Side-chain replacements in a nanobody against an actinomycete TetR-family regulator

The target was a bacterial regulatory protein of the TetR family from Actinomycetes, possibly a single domain of it. The site was a helical surface on which small and aromatic side chains lay among charged ones.

Target sequence: MPPQSAEPVPGPAPQRPRRADAQRNYDLLVAAARDVFHDHGVDAPLDDIARRAGVGNATMYRHFPTRRELIIAVYSGEVAELWARSQSLLAEDPPGDALFDWLHDFIAHVAAKRELALSITDDPAGRRSALFDRWHHSMRTAASALLTRAQNAGAVRADLNVSELLALANGIALTTTDAAQARRLVLLLRQGTDVPPESADSVR

Starting nanobody: QVQLQESGGGLVQAGGSLRLSCAASGNIFSLILMGWYRQAPGKEREFVAAIVRSGFISYADSVKGRFTISRDNAKNTVYLQMNSLKPEDTAVYYCASIFPEYWGQGTQVTVSS

In silico complex, binder last:
């Protein structure tokens, strides 16, 4: 083993830095908000979120002056998780399974987080529009990469575009509240995307 | 604006270990997802690992069980602990932020047999 990490060995353990406390409080608030919004809706009192996080009210309002900023932080984290999973799945075989595993996660996200997404529509500064465009772009990019890989492998018909796939997935998410029915609808969707044996090159 | 700087690369024998570090500077509250990618000569850059600020972690299948990503908020640093290294792990390793997108300059890891 070569002698060295480039990382220096730290000296005696210092007192916890004030930046680390602020970061920890921020993360505790977002985690508590995620749980509280899930269980009680996006209108749940912010003081309840601070209490659950174990963070003082003044500290909470310093990090999140408005409910909207806390909702944005929660939703951005959810989108980031879904994107991060797409990166792992892009390396998994078979490509068809990877695409539809991600689609299940996407559908669950849309179904569970619809209220959060809608609650940030009224930003007078226009931050929802720019943020929503970035989230939409990242989700389309993830879905497009997984779809293209599955199509190149012959697992999914070549004439399906990512907009059609996401429209179908959104439709499933918006119309079902039963996980078993959502799973059944995704199975039917997947069967409809198989490459037909007799007509594989009939669509142009 | 955020800048990312990797360190910790080097030469190691197969079966050995390295720990990569990525120090971030700038607005740390804007960094939602941090990760590692790698690029071997003549190959496309590929995903290695990601950590979301929520604590959610994702790994490429080829490194699961051998590599561990972690974050130290006090140092504003993301780590990649790489154990049981194989010659196939030889690559330039890049630290990245995705939301928003920033890339480091890369650090070379070479695993000899």
């Amino acid at each position: 083993m070569p002698p060295q990490s480039a990382e220096p060995v730290p000296g005696p353990a210092p007192q916890r830095p004030r930046r680390a406390d602020a970061q920890r409080n921020y993360d505790l608030l977002v985690a508590a908000a995620r749980d509280v919004f899930h269980d009680h809706g996006v209108d749940a009192p912010l003081d309840d979120i601070a209490r659950r996080a174990g963070v003082g009210n003044a500290t909470m309002y310093r990090h999140f002056p408005t409910r909207r900023e806390l909702i944005i932080a929660v939703y951005s984290g959810e989108v980031a998780e879904l994107w991060a999973r797409s990166q792992s799945l892009l390396a998994e075989d078979p490509p068809g399974d990877a695409l539809f595993d991600w689609l299940h996660d996407f559908i669950a996200h849309v179904a569970a987080k619809r209220e959060l997404a809608l609650s940030i529509t009224d930003d007078p500064a226009g931050r929802r529009s720019a943020l929503f465009d970035r989230w939409h772009h990242s989700m389309r990019t993830a879905a497009s990469a997984l779809l293209t890989r599955a199509q190149n492998a012959g697992a999914v018909r070549a004439d399906l575009n990512v907009s059609e796939l996401l429209a179908l997935a959104n439709g499933i998410a918006l119309t079902t509240t039963d996980a078993a029915q959502a799973r059944r609808l995704v199975l039917l969707l997947r069967q409809g995307t198989d490459v037909p044996p007799e007509s594989a090159d009939s669509v142009r | 604006q955020v800048q990312l700087q990797e360190s910790g690369g080097g030469l190691v024998q197969a079966g050995g270990s390295l720990r990569l570090s990525c120090a971030a500077s700038g607005n740390i509250f804007s960094l939602i997802l941090m990760g590692w990618y790698r690029q071997a000569p003549g190959k496309e850059r590929e995903f290695v690992a990601a950590i979301v600020r929520s604590g959610f972690i994702s790994y490429a299948d080829s490194v699961k069980g051998r590599f561990t990503i972690s974050r130290d908020n006090a140092k504003n640093t993301v780590y990649l602990q790489m154990n049981s290294l194989k010659p196939e792990d030889t690559a330039v390793y890049y630290c990245a932020s995705i939301f928003p997108e920033y890339w480091g300059q890369g650090t070379q890891v070479t695993v000899s047999s």

Every structure and outcome here was computed, and none was measured at the bench. Residues are numbered sequentially along each chain, not by an antibody scheme. Each trial was compared with the parent, the best design up to that point.

Trial 1. V52E and R53G were made together in CDR2. Binder Val52 had rested on target Ala80 and Glu81, while Arg53 lay against target Tyr26 and formed a salt bridge with Asp27. The pair was predicted to be very harmful, leaving no reliable binding pose. Placing an acid beside Glu81 and removing the salt bridge were both plausible causes.

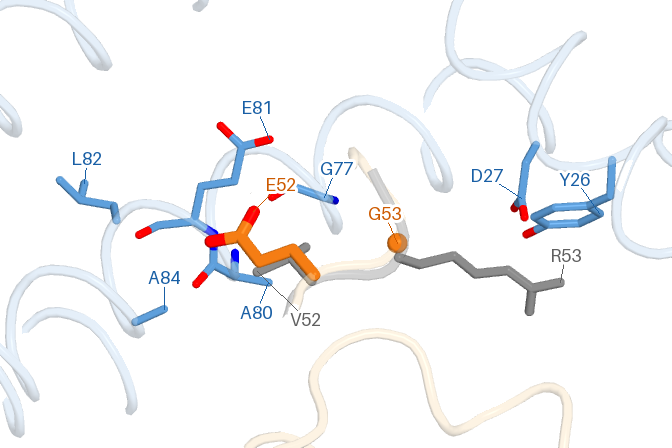
V52E and R53G overlaid on the parent's pose near target Tyr26, Asp27, Ala80 and Glu81, with old side chains gray, new ones orange and target residues blue. In every panel, a dashed line is a polar contact in that particular model; the description keeps to bonds found in a majority of the models.

Trial 2. F99Y added a hydroxyl to a CDR3 ring that contacted target Ala80, Trp83 and Ser138. It was computed to be strongly unfavorable, and the nanobody could not be placed with confidence. This largely nonpolar spot may have offered the hydroxyl neither room nor a partner.

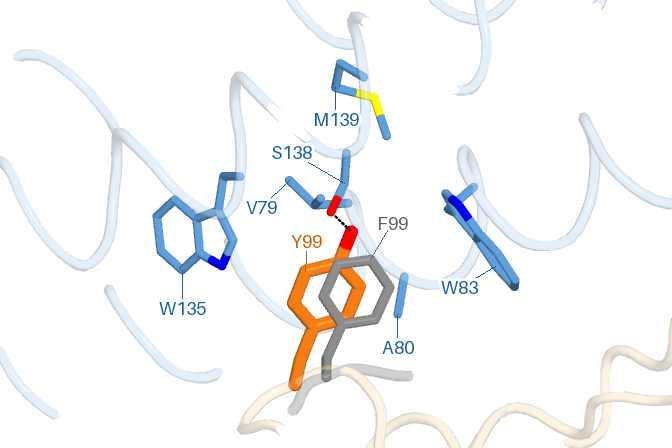
F99Y with target Val79, Ala80, Trp83 and Ser138.

Trial 3. Y59W enlarged a CDR2 residue whose backbone hydrogen-bonded to target Ser88. The prediction was that it did great harm. Trp59 only grazed Ser88, and the salt bridge from binder Lys64 to target Glu92 disappeared. Since the original bond came from the backbone, the larger ring probably acted indirectly, by displacing this edge of the nanobody.

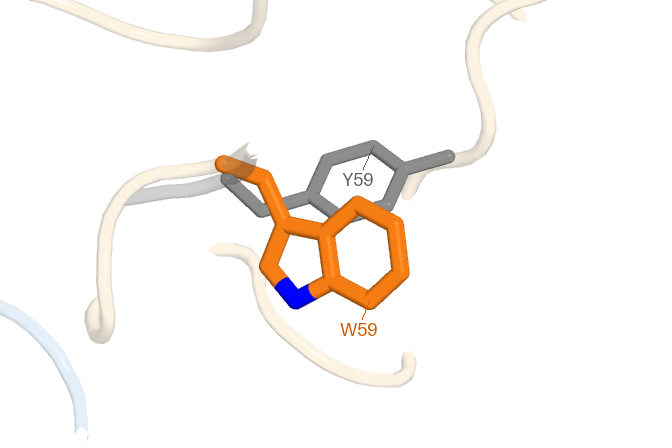
Y59W, with the old binder overlaid on the new pose and no target residue near enough to draw.

Trial 4. R53M replaced the CDR2 arginine that met target Tyr26 and Asp27. Even alone, this change was computed to be highly unfavorable, with no dependable pose. Methionine is long enough to offer similar packing but has no charge, which suggested that pairing with Asp27 mattered, as it may have in trial 1.

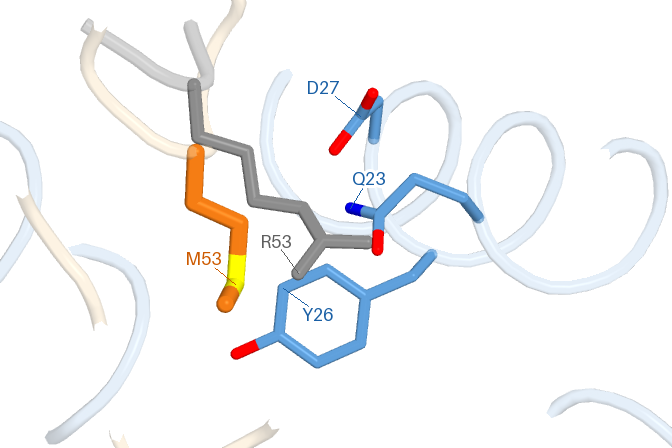
R53M beside target Gln23, Tyr26 and Asp27.

Trial 5. F56V shrank a CDR2 side chain lying across target Glu81 and Ala84. The replacement was predicted to be harmful. Val56 reached only Glu81, and the pose shifted. Binder Ser58 and Phe99 gained contacts, but the hydrogen bonds to target Gln87 and Ser88 were lost. The broad ring had probably helped seat the nanobody on the helix.

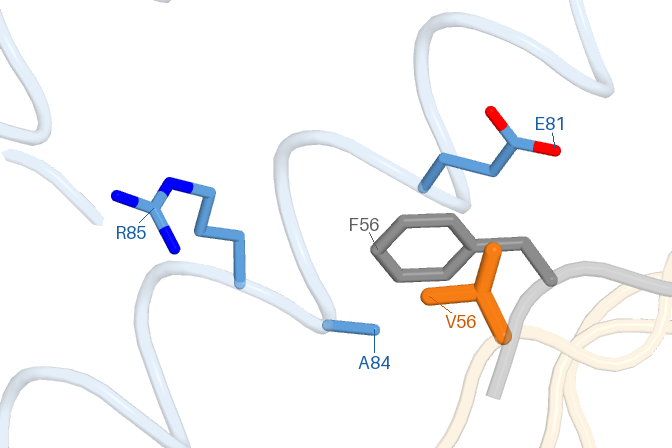
F56V with target Glu81, Ala84 and Arg85.

Trial 6. S54T added a methyl group to the CDR2 serine that hydrogen-bonded to target Glu81. This was computed to be favorable and was carried forward. Thr54 kept the bond and also nestled against Gly77 and Glu81. Glycine leaves a helix surface open, and the methyl likely made use of that space.

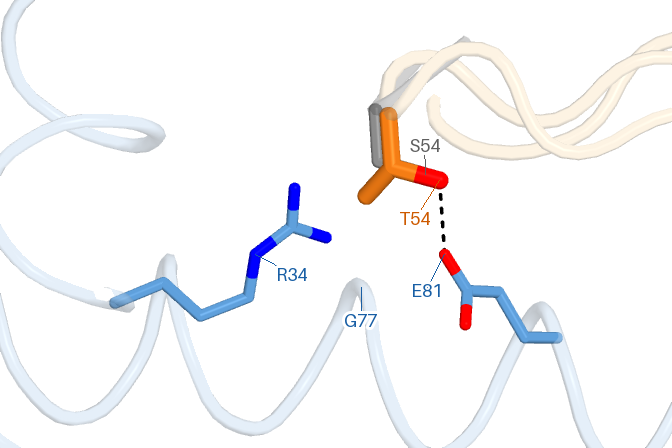
S54T near target Arg34, Gly77 and Glu81.

Trial 7. S58A removed the hydroxyl from a CDR2 residue that touched target Ala84 and hydrogen-bonded to its backbone. Predicted to be helpful, it joined Thr54 in the parent. Ala58 retained the contact without the bond. A helical backbone is usually already hydrogen-bonded, so the hydroxyl may have contributed too little to repay its burial.

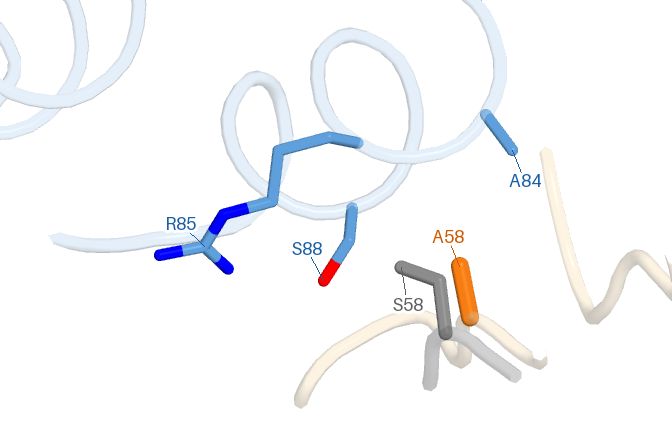
S58A beside target Ala84, Arg85 and Ser88.

Trial 8. V52G stripped away the CDR2 side chain resting on target Ala80 and Glu81. The computed effect was severely unfavorable, and no trustworthy pose emerged. Glycine probably left a gap and loosened the loop, so position 52 appeared to need nonpolar bulk even with Arg53 intact.

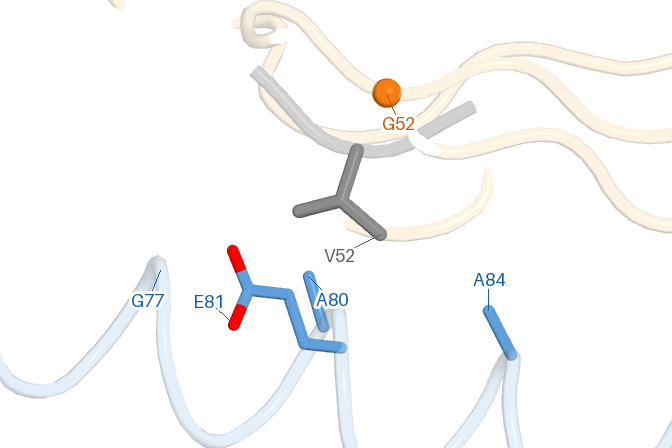
V52G with target Gly77, Ala80, Glu81 and Ala84.

Trial 9. L33R introduced a charge where the CDR1 leucine contacted target Ala80, Trp83 and Ala84. It was predicted to be very harmful, and the binding mode became uncertain. That hydrophobic patch was probably a poor place to bury a long, charged side chain.

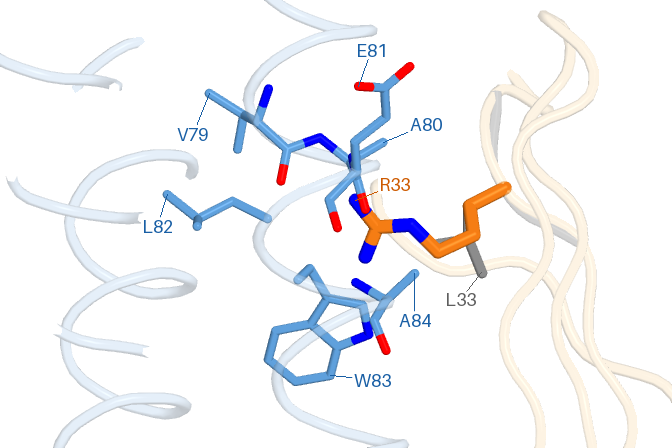
L33R overlaid on the parent's pose near target Ala80, Trp83 and Ala84.

Trial 10. I32Y and V52R enlarged CDR1 Ile32, which touched target Ser76, and CDR2 Val52, which touched Ala80 and Glu81. Together they were computed to be strongly unfavorable, yielding no credible pose. Either could have crowded the helix. Any attraction between Arg52 and Glu81 was evidently insufficient to compensate.

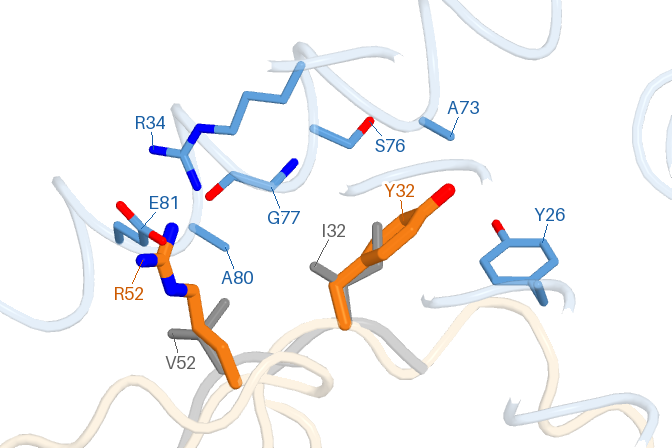
I32Y and V52R overlaid on the parent's pose near target Ser76, Gly77, Ala80 and Glu81.

Trial 11. L33V and I98L altered the CDR1 and CDR3 residues that shared target Trp83, with Leu33 also reaching Ala80 and Ala84. The combination was predicted to be harmful. Both still met Trp83, now joined by binder Ala50, but Val33 missed Ala84, and framework links to target Gln87, Ser88 and Glu92 were lost. Valine's shorter reach or leucine's different branching could have disturbed the fit.

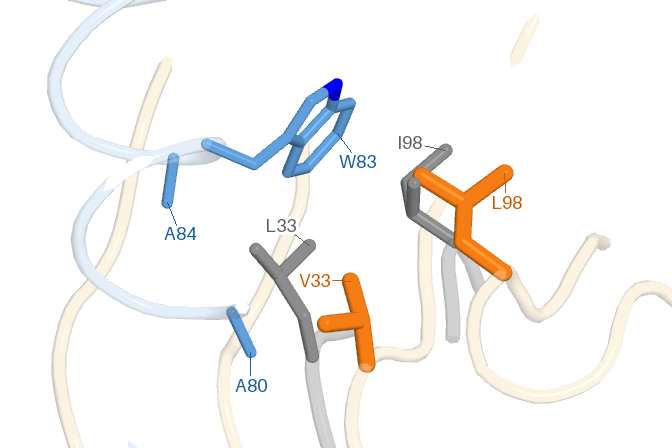
L33V and I98L around target Ala80, Trp83 and Ala84.

Trial 12. F56D put an acid in place of the CDR2 ring, which in this parent covered target Glu81, Ala84 and Arg85. The result was computed to be very unfavorable, with no settled pose. Like valine, aspartate gave up the ring's surface, and repulsion from Glu81 may explain why it fared even worse despite the nearby Arg85.

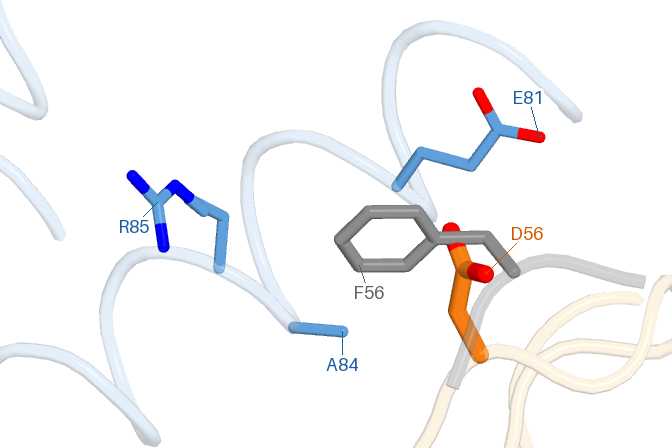
F56D with target Glu81, Ala84 and Arg85.

Trial 13. A50G removed a CDR2 methyl that only brushed target Ala84. Small as it was, the change was predicted to be harmful. Gly50 had no persistent target contact, and binder Ile28, Leu33 and Arg53 lost packing against target Gln23, Ala80 and Asp27, respectively. The alanine may have steadied the nanobody's own structure.

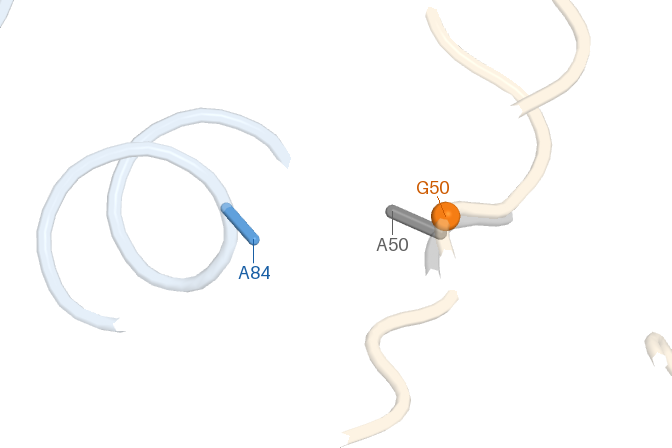
A50G near target Ala84.

Trial 14. F29W enlarged the CDR1 ring that lay against target Ala22, Gln23, Tyr26 and His63. It was predicted to be harmless but no better, so the parent stood. Trp29 kept the same partners, while binder Ile28 and Asn73 lost their contacts with Gln23. The site seemed to accommodate extra bulk without rewarding it.

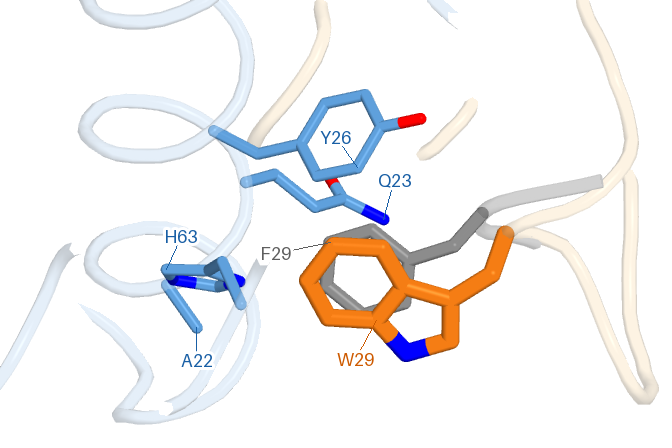
F29W among target Ala22, Gln23, Tyr26 and His63.

Trial 15. F29L replaced that same ring, and P100S changed a CDR3 proline that had no lasting target contact. The pair was computed to be favorable and was kept. The pose shifted, bringing Leu29 to target Ala73 and Ser100 just within reach of Arg134. Binder Ile28 moved from target Gln23 to Tyr26, Ile32 gained Gly77 and Phe47 gained Trp83, while the Leu33 contact with Ala84 and the Tyr37 bond to Gln87 were lost. A smaller CDR1 side chain or a freer CDR3 may have allowed this reseating, but neither replacement was tested alone.

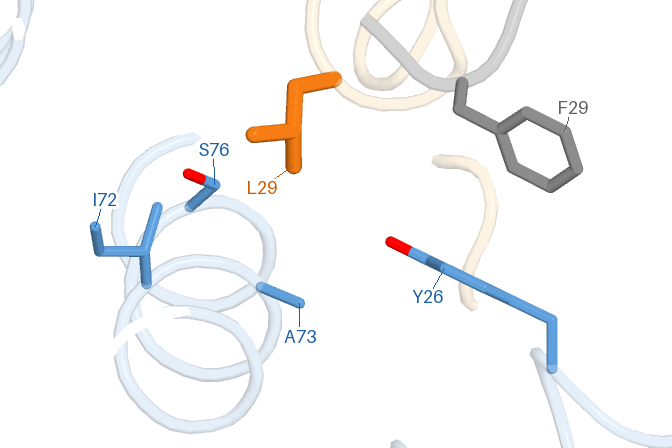
F29L, with the old binder overlaid on the new pose, near target Tyr26, Ile72, Ala73 and Ser76.

The best design carried F29L, S54T, S58A and P100S. Its interface was predicted with confidence, and it was computed to be far more favorable than the start.

Final nanobody: QVQLQESGGGLVQAGGSLRLSCAASGNILSLILMGWYRQAPGKEREFVAAIVRTGFIAYADSVKGRFTISRDNAKNTVYLQMNSLKPEDTAVYYCASIFSEYWGQGTQVTVSS

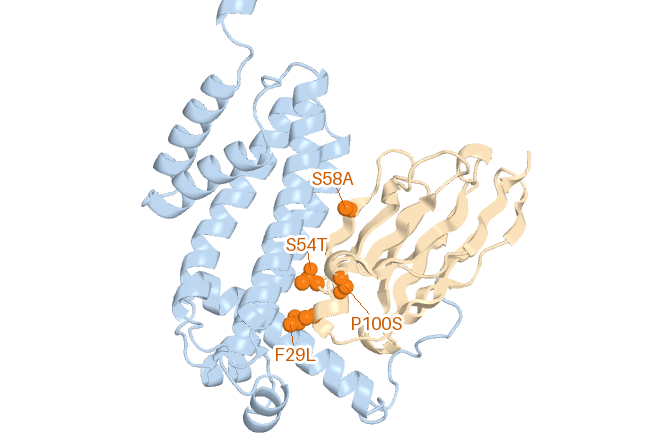
The final complex, with the target pale blue, the binder pale orange and side chains that differ from the start shown as orange spheres.

Overall, the predictions favored close nonpolar coverage of the target helix around Ala80, Trp83 and Ala84. Binder Leu33, Val52, Phe56 and Phe99 supplied much of it, supported by Phe47 and Ile98. Positions 33 and 52 suited medium aliphatic side chains, and positions 56 and 99 suited phenylalanine. Around this core, the predictions favored a positive charge at binder position 53 for target Asp27, threonine at 54 for Glu81, and alanine at 58 against Ala84. Position 29 was more tolerant, accepting tryptophan or, alongside Ser100, leucine. The changes to avoid, by these predictions, were charges at 33, 52 or 56, loss of the charge at 53, glycine at 50 or 52, a smaller residue at 56, a hydroxyl on the ring at 99, and tryptophan at 59.